Biochemist: The target is a Pseudomonas energy transducer of the TonB family: SSAPAAPAAAAVSSSASQAAKQSWQSHLLGHLARYKRYPEHARRRGIEGTSQVRFRLDGHGRVLSVALARSSGNAALDRATLAMIRRASPVPKPPAELLNGDHLEIVAPFIYNLERG

The starting antibody Fv, numbered sequentially along its heavy (HC) and light (LC) chains, is: VH: EVQLLESGGGLVRPGGSLRLSCAASEFTSSDKAMVWVRQAPGKGLEWVSAIEGGNGNTYYADSVKSRFTISRDNSKNTLYLQMNSLRAEDTAVYYCARDEDDTVGYFELWGRGTLVTVSS VL: QSVLTQPPSVSAAPGQKVAVSCSGSSSDFEFQFVSWYQQLPGTAPKLLIYDNNKRPSGIPDRFSGSKSGTSATLGITGLQTGDEADYYCGTEDPLRASLVFGGGTRLTVL

Backbone model:
């Protein structure tokens, strides 16, 4: 029998890798949503916005660092988002193929909105 | 107008224990973070411990970890600091303070402080 | 964890202006928010500035804050003898949920 079908395995692995990434991102977002809290101070003042946060994970889903990538324009929202990431650690374990060495860096937006149509 | 008042300070020997209380004059929601900050005589401010709003997660400065316990009784509008295994370096005025949000950021509301003296 | 460095003292005459600096020792300071506290002799700290440059209700506009890179500044104009106090900068570390205060700056008003 021939050697394992490395090209087919690579192609299947690439498709499986993309599906695993999408599945993991969905689980990550669901996990983080449980820790999101609108700061009461900001809610009372009608403050809305989007914080963009950069955080790093180890291979077990532990948060190694967290920082703003873009401010919402309001420190209370930004601080709440940073705290959400801290509180959510550990997050669902990232697929090994997403790691760069022993860590994974993620940049994600988090939206705070008081009224929706 | 909410006011915070600390009590329970006093003179204690090294190795002893004290429990500080911080009573609020009106209902204060468990949604707000609260902290203990201390100030040794002639020195600056030093954060000691925090309790977050909502989830009630607690955090401690390294210098007090395992010896101090922060807690909150919402039915009594009171924050506590249980201090065990006290050392001379714990001598300070202890302030409680409250954040408007559930995370630790800045403190608009402060108590007047209570003095703890640890001396043989 | 960052260390916040403040000059130990500053002074100026009544009516003048003064700036109190607060320097962060690590790159984390860029992403942190600075608060300023006034402590009059024998009293509890009082919040003057939060979120780098905002004043709580009741704080006069002669108190101002700014932050750039690794440095934050409290500005006080129209100095009054009642401004003689210790001033502390503070910041939070969101990963550790901890607070750091500067060592304090004693303001003397002639």
């Amino acid at each position: 029998s021939s050697a394992p079908a490395a090209p087919a395995a690579a192609a299947v692995s690439s498709s499986a890798s993309q599906a695993a990434k999408q599945s993991w991102q969905s689980h990550l977002l669901g996990h983080l949503a449980r820790y999101k809290r609108y700061p009461e101070h900001a809610r009372r003042r009608g403050i809305e916005g989007t914080s963009q946060v950069r955080f790093r994970l180890d291979g077990h889903g532990r948060v190694l660092s967290v920082a703003l990538a873009r401010s919402s324009g309001n420190a209370a929202l930004d601080r709440a988002t940073l705290a959400m990431i801290r509180r959510a650690s550990p997050v669902p374990k990232p697929p090994a193929e997403l790691l760069n060495g022993d860590h994974l860096e993620i940049v994600a937006p988090f939206i705070y909105n008081l009224e929706r149509g | 107008e909410v006011q915070l008042l600390e009590s329970g300070g006093g003179l204690v020997r090294p190795g002893g224990s004290l429990r500080l209380s911080c009573a609020a004059s009106e209902f204060t929601s468990s949604d707000k973070a609260m902290v203990w900050v201390r100030q040794a005589p002639g020195k600056g401010l030093e954060w000691v411990s925090a309790i977050e709003g909502g989830n009630g997660n607690t955090y401690y400065a390294d210098s007090v970890k395992s010896r101090f316990t922060i807690s909150r009784d919402n039915s009594k509008n009171t924050l506590y600091l249980q201090m065990n295994s006290l050392r001379a370096e714990d001598t300070a005025v202890y302030y409680c303070a409250r954040d408007e949000d559930d995370t630790v950021g800045y403190f608009e509301l402060w108590g007047r402080g209570t003095l703890v003296t640890v001396s043989s | 964890q960052s260390v916040l460095t403040q000059p130990p003292s500053v002074s100026a005459a009544p009516g003048q202006k003064v700036a109190v600096s607060c320097s962060g020792s690590s790159s984390d300071f860029e992403f942190q928010f600075v608060s300023w506290y006034q402590q009059l002799p024998g009293t509890a700290p009082k919040l003057l500035i939060y979120d780098n440059n905002k004043r709580p209700s009741g704080i006069p506009d002669r108190f101002s804050g700014s932050k750039s890179g690794t440095s934050a500044t409290l500005g006080i104009t129209g100095l009054q003898t009642g401004d003689e106090a210790d001033y502390y900068c503070g910041t939070e570390d969101p990963l550790r949920a901890s607070l750091v205060f500067g060592g304090g700056t004693r303001l003397t008003v002639l």

Structural biologist: Every structure and change in binding here is a prediction, not a measurement.

Biochemist: Is the mutant with HC Thr103Ser and LC Ala97Gln stronger, weaker or unchanged?

Structural biologist: Much weaker, by prediction. HC Thr103 rests against target Ala83, and LC Ala97 against target Arg86. Serine removes a methyl group and glutamine adds bulk, so either could spoil the fit, but the mutant has no reliable pose.

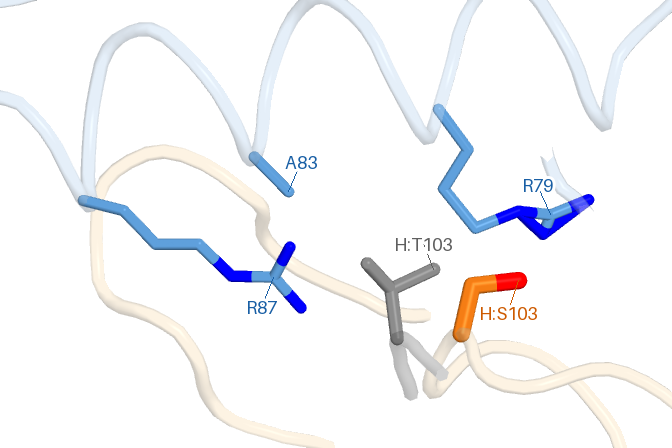
HC Thr103Ser is overlaid on the parent pose, with the old side chain gray, the new one orange, and target Arg79, Ala83 and Arg87 blue. In every panel, a dashed line is a polar contact in that particular model; the discussion ignores those that don't recur across predictions.

Biochemist: Compared with the parent sequence, does binding improve with HC Glu52Asn, HC Val104Asp and LC Leu95Ile?

Structural biologist: No, predicted binding declines sharply. HC Glu52 forms salt bridges with target Arg86 and Arg87, which neutral asparagine cannot keep. LC Leu95 lies against target Val63, Leu64 and Val66, where isoleucine's branching may fit poorly. HC Val104 only grazes target Arg79.

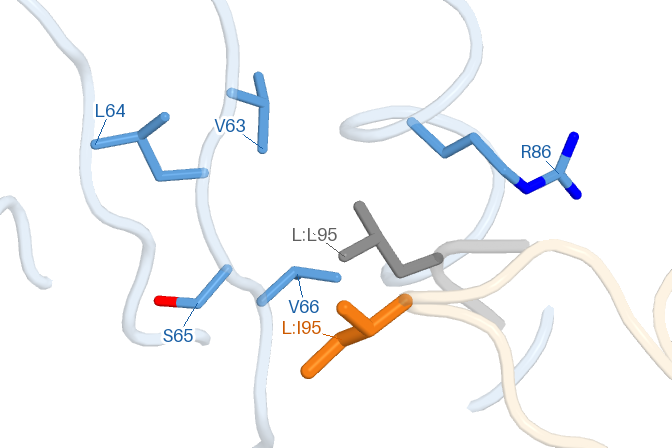
LC Leu95Ile is overlaid on the parent pose beside target Val63, Leu64 and Val66.

Biochemist: What do HC Gly54Lys, HC Val104Ile and LC Phe33Val do?

Structural biologist: They greatly weaken modelled binding. LC Phe33 spans target Leu68, Ala75 and Asp78, probably too broad a patch for valine. The lysine may also bring positive charge near target Arg37.

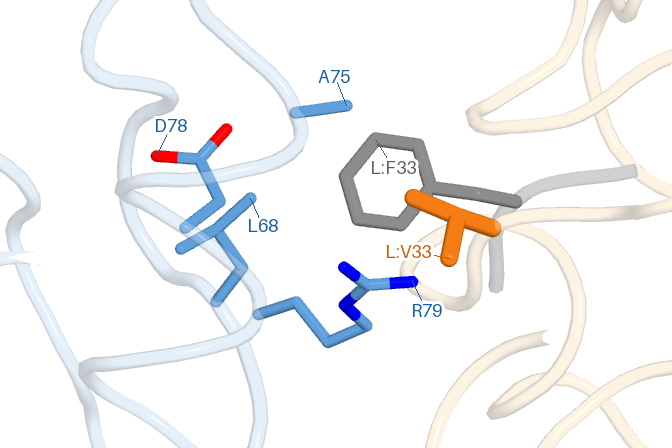
LC Phe33Val is shown with target Leu68, Ala75 and Asp78.

Biochemist: Do HC Asp102Thr and HC Gly105Met make a weaker binder?

Structural biologist: Yes, far weaker in the prediction. Threonine lacks the charge that pairs HC Asp102 with target Arg37 and Arg87. Methionine may crowd the spot where glycine skims target Arg79.

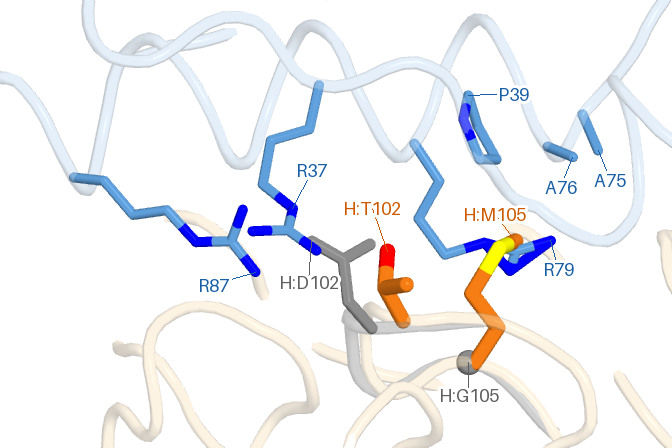
HC Asp102Thr and Gly105Met are overlaid on the parent pose near target Arg37, Arg79 and Arg87.

Biochemist: Do LC Phe33Thr, Leu95Tyr and Arg96Asp improve binding?

Structural biologist: No, computed binding is much worse. An acid might suit target Arg86, which LC Arg96 brushes. But the mutant also loses the ring against target Leu68 and puts a larger residue by target Val63 and Val66, possibly disrupting both patches.

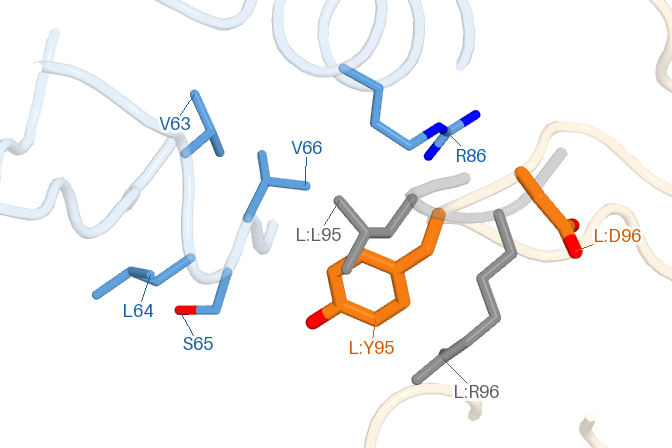
LC Leu95Tyr and Arg96Asp appear with target Val63, Val66 and Arg86.

Biochemist: Is HC Glu52Arg with HC Asp101Glu a gain-of-binding mutant?

Structural biologist: No, a large loss is predicted. Arginine replaces the acid facing target Arg86 and Arg87, suggesting repulsion. Lengthening HC Asp101 could also disturb its hydrogen bond to the backbone of target His41.

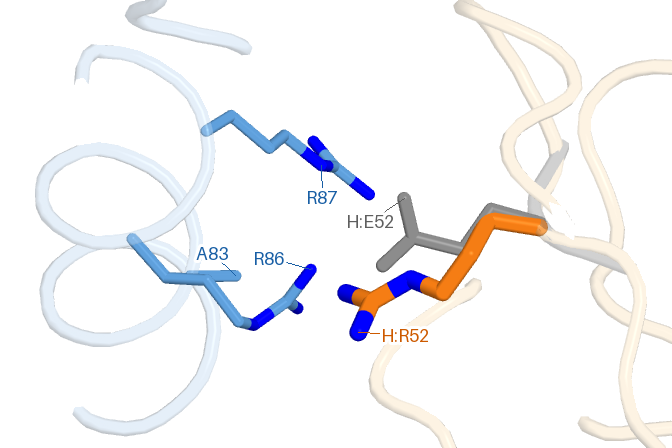
HC Glu52Arg is overlaid on the parent pose beside target Arg86 and Arg87.

Biochemist: Where do HC Glu52Tyr and HC Asp101Leu fall: stronger, weaker or no change?

Structural biologist: Far weaker, as modelled. Tyrosine cannot form those salt bridges, and leucine's side chain cannot make that hydrogen bond. Every replacement of HC Glu52 so far removes its negative charge, a plausible common cause, though none comes alone.

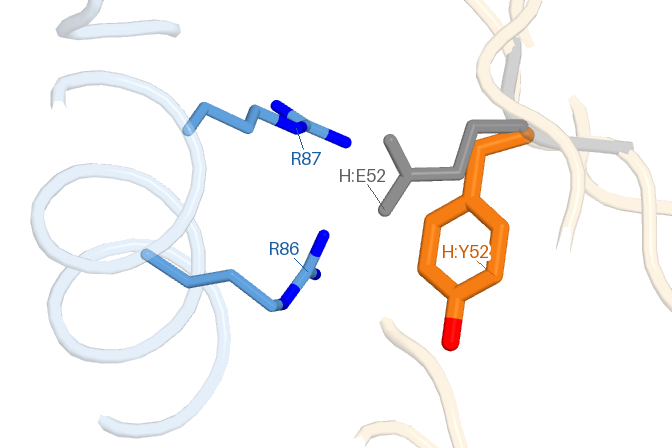
HC Glu52Tyr is overlaid on the parent pose beside target Arg86 and Arg87.

Biochemist: Do HC Asn57Tyr, HC Tyr59Val and LC Asp51Gln improve on the parent sequence?

Structural biologist: No, expected binding falls steeply. HC Tyr59 lies against target Arg86 and hydrogen-bonds to it, while LC Asp51 pairs with target Arg79. Valine and glutamine lack the hydroxyl and charge involved. HC Asn57 scarcely reaches target Arg87. The starting design remains the parent sequence.

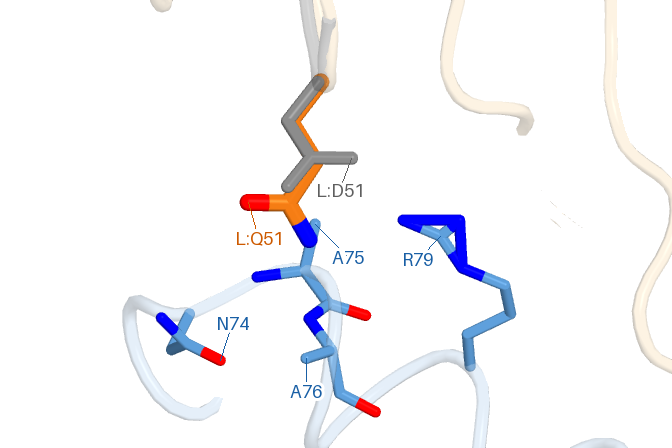
LC Asp51Gln is overlaid on the parent pose near target Ala75 and Arg79.

Biochemist: What happens with HC Val104Phe, HC Phe107Tyr and LC Ser98Arg?

Structural biologist: Predicted binding strengthens, and all three enter the parent sequence. Where valine only grazes target Arg79, HC Phe104 settles against target Arg86, and aromatic rings suit arginine's flat, charged end. The other two positions make no lasting contact before or after, but their contribution cannot be separated.

Elsewhere, HC Asp101 gains a salt bridge and HC Thr103 a hydrogen bond, both with target Arg79. HC Glu52 and Asp102 lose their bridges to target Arg87, and LC Leu95 leaves target Val66.

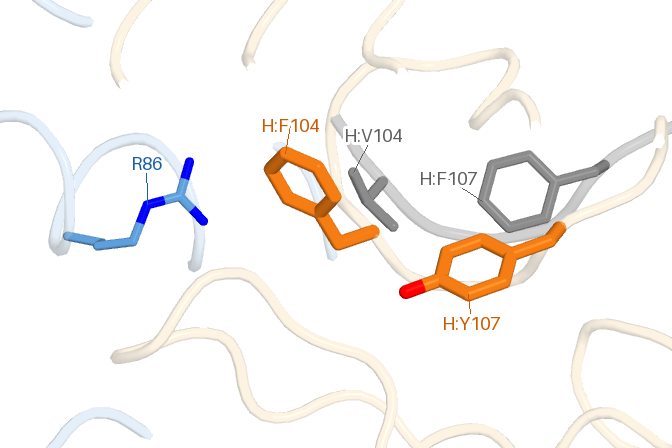
HC Val104Phe and Phe107Tyr are shown with target Arg86.

Biochemist: Do HC Asp101Leu and LC Phe33Met weaken this new parent sequence?

Structural biologist: Yes, predicted binding is far weaker. Leucine cannot keep the new salt bridge to target Arg79. Flexible methionine may also cover target Leu68, Ala75, Asp78 and Arg79 less well than a flat ring.

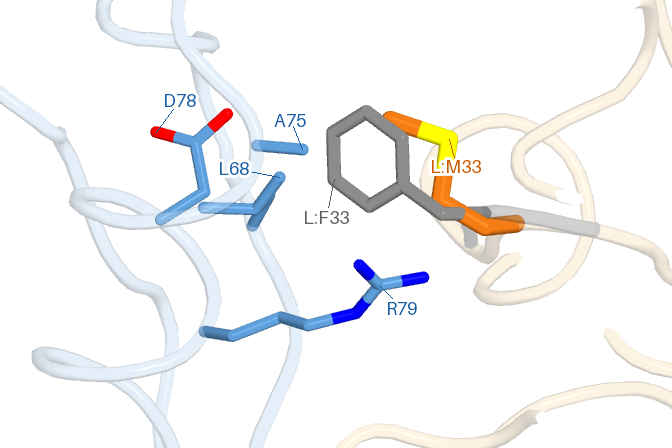
LC Phe33Met appears with target Leu68, Ala75, Asp78 and Arg79.

Biochemist: Do HC Thr103Trp, LC Phe31Trp and LC Asp51Ile help?

Structural biologist: No, they make computed binding much worse. HC Thr103 and LC Asp51 both make polar contacts with target Arg79, and LC Phe31 touches target Leu68. Isoleucine removes a charge and the tryptophans may be too bulky, though no dependable pose confirms this.

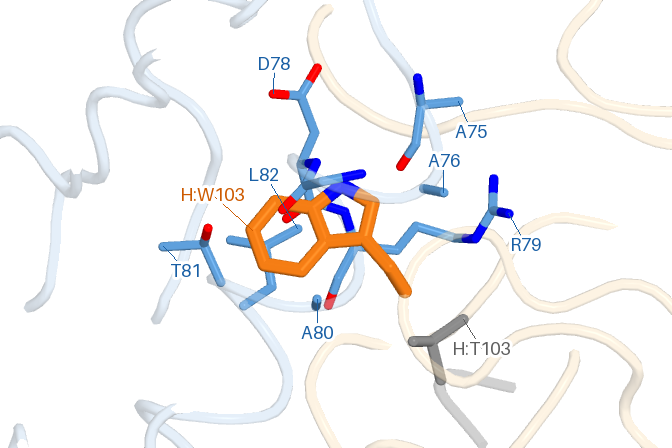
HC Thr103Trp is overlaid on the parent pose along target Ala75 through Leu82.

Biochemist: Should HC Tyr106Ser with LC Glu92Pro and Pro94Gly count as a gain?

Structural biologist: No, as a large predicted loss. HC Tyr106 and LC Glu92 lean on target Arg79. LC Pro94 meets target Val66 and Leu82, and its backbone hydrogen-bonds to target Arg86. Serine and glycine offer less packing surface, and glycine may loosen the loop.

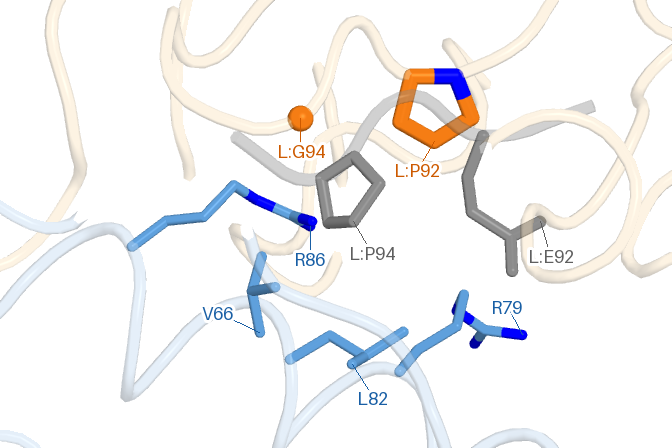
LC Pro94Gly and Glu92Pro appear with target Val66, Arg79, Leu82 and Arg86.

Biochemist: And LC Glu92Pro with LC Pro94Ala: stronger, weaker or the same?

Structural biologist: Stronger in the prediction, and both are kept. LC Pro92 gives up the contact with target Arg79, while LC Ala94 retains target Leu82 and the backbone bond to target Arg86. Target Val66 now meets LC Leu95 instead, and LC Phe31 reaches target Ala69.

Since LC Pro92 is tolerated here, the previous loss probably involves HC Ser106, LC Gly94 or both.

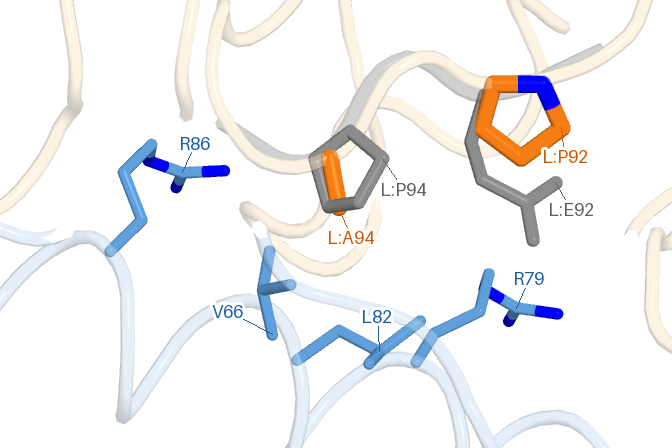
LC Pro94Ala and Glu92Pro appear with target Val66, Arg79, Leu82 and Arg86.

Biochemist: Against that parent sequence, are HC Tyr59Asp, LC Phe31Ile and LC Asp51Thr an improvement?

Structural biologist: No, modelled binding drops sharply. The substitutions remove the ring against target Arg86, the ring against target Leu68 and Ala69, and an acid paired with target Arg79. A new acid near Arg86 apparently cannot compensate.

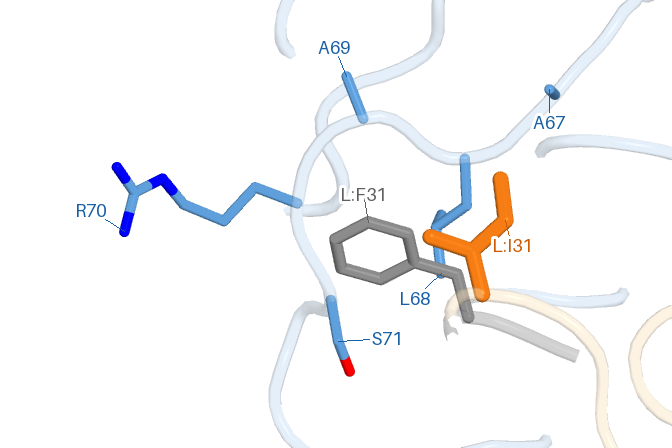
LC Phe31Ile is overlaid on the parent pose near target Leu68 and Ala69.

Biochemist: What do LC Ala94Gly and LC Leu95Ile do to binding?

Structural biologist: They are predicted to weaken it greatly. Glycine keeps the backbone bond to target Arg86 but loses target Leu82. Isoleucine holds target Val66 but loses Val63 and Leu64, and LC Phe31 leaves target Ala69. This suggests the loop needs its nonpolar packing as well as the hydrogen bond.

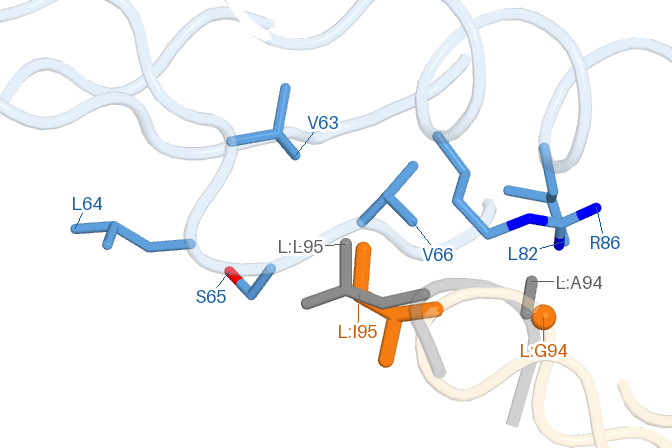
LC Leu95Ile and Ala94Gly are shown with target Val63, Leu64, Val66, Leu82 and Arg86.

Biochemist: Does LC Gln32Asp make the antibody a weaker binder?

Structural biologist: No, a stronger one by prediction, so it joins the parent sequence. Neither residue touches the target consistently, and LC Phe31 loses target Ala69, so the contacts don't explain the gain. Longer-range attraction to this arginine-rich site is one possibility.

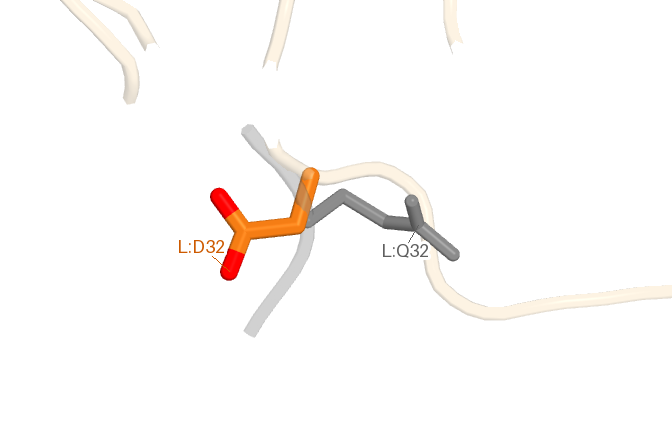
LC Gln32Asp is shown with no target residue close enough to draw.

Biochemist: Do HC Phe104Gln, HC Gly105Tyr and LC Glu30Tyr improve binding?

Structural biologist: No, computed binding is far worse, and the pose shifts. HC Tyr105 now lies against target Arg79, and LC Tyr30 trades target Ala67 for packing and a hydrogen bond at target Val66. However, target Arg86 loses HC Phe104, Glu52 and Tyr59 as partners, and HC Asp31 approaches the like-charged target Glu40. New backbone hydrogen bonds to Arg86 seem a poor exchange.

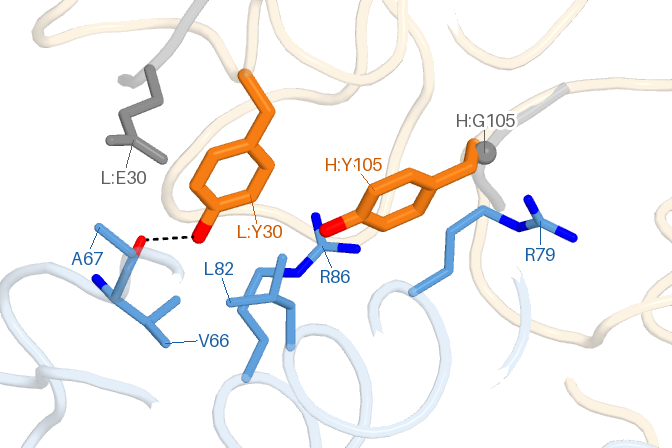
LC Glu30Tyr and HC Gly105Tyr appear near target Val66, Ala67 and Arg79, with the old binder overlaid on the new pose.

Biochemist: Which design is best overall?

Structural biologist: The one carrying HC Val104Phe and Phe107Tyr with LC Gln32Asp, Glu92Pro, Pro94Ala and Ser98Arg. It has a confidently modelled interface and is predicted to bind far better than the start: VH: EVQLLESGGGLVRPGGSLRLSCAASEFTSSDKAMVWVRQAPGKGLEWVSAIEGGNGNTYYADSVKSRFTISRDNSKNTLYLQMNSLRAEDTAVYYCARDEDDTFGYYELWGRGTLVTVSS VL: QSVLTQPPSVSAAPGQKVAVSCSGSSSDFEFDFVSWYQQLPGTAPKLLIYDNNKRPSGIPDRFSGSKSGTSATLGITGLQTGDEADYYCGTPDALRARLVFGGGTRLTVL

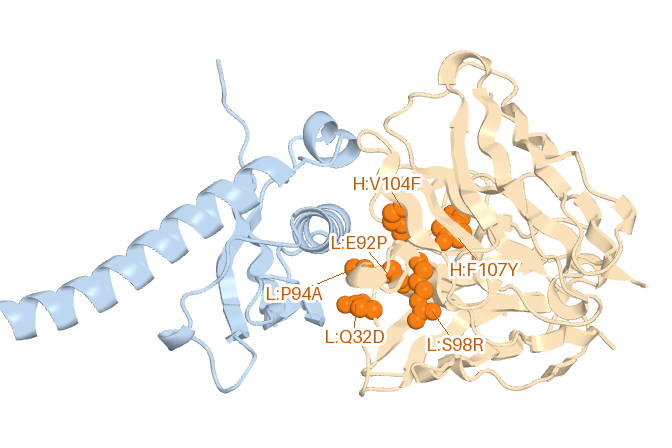
The final complex shows the target in pale blue and the binder in pale orange, with side chains that differ from the start as orange spheres.

Biochemist: So what does this target want from a binder?

Structural biologist: The predictions favor acids and aromatic rings around its arginines. Target Arg86 takes HC Glu52, Tyr59 and Phe104. Target Arg79 takes HC Asp101 and LC Asp51 as acids, HC Thr103 for a hydrogen bond and HC Tyr106 for packing. Target Arg37 pairs with HC Asp102, whereas the salt bridges to target Arg87 appear dispensable.

They also favor closely fitted nonpolar side chains: LC Phe33 over target Ala75 and Asp78, LC Ala94 against target Leu82, and LC Leu95 against target Val63.

Most substitutions come in groups, so individual preferences are inferences. Still, the predictions argue against removing the salt-bridging acids, replacing the contacting rings, introducing glycine at LC position 94 or reshaping LC Leu95.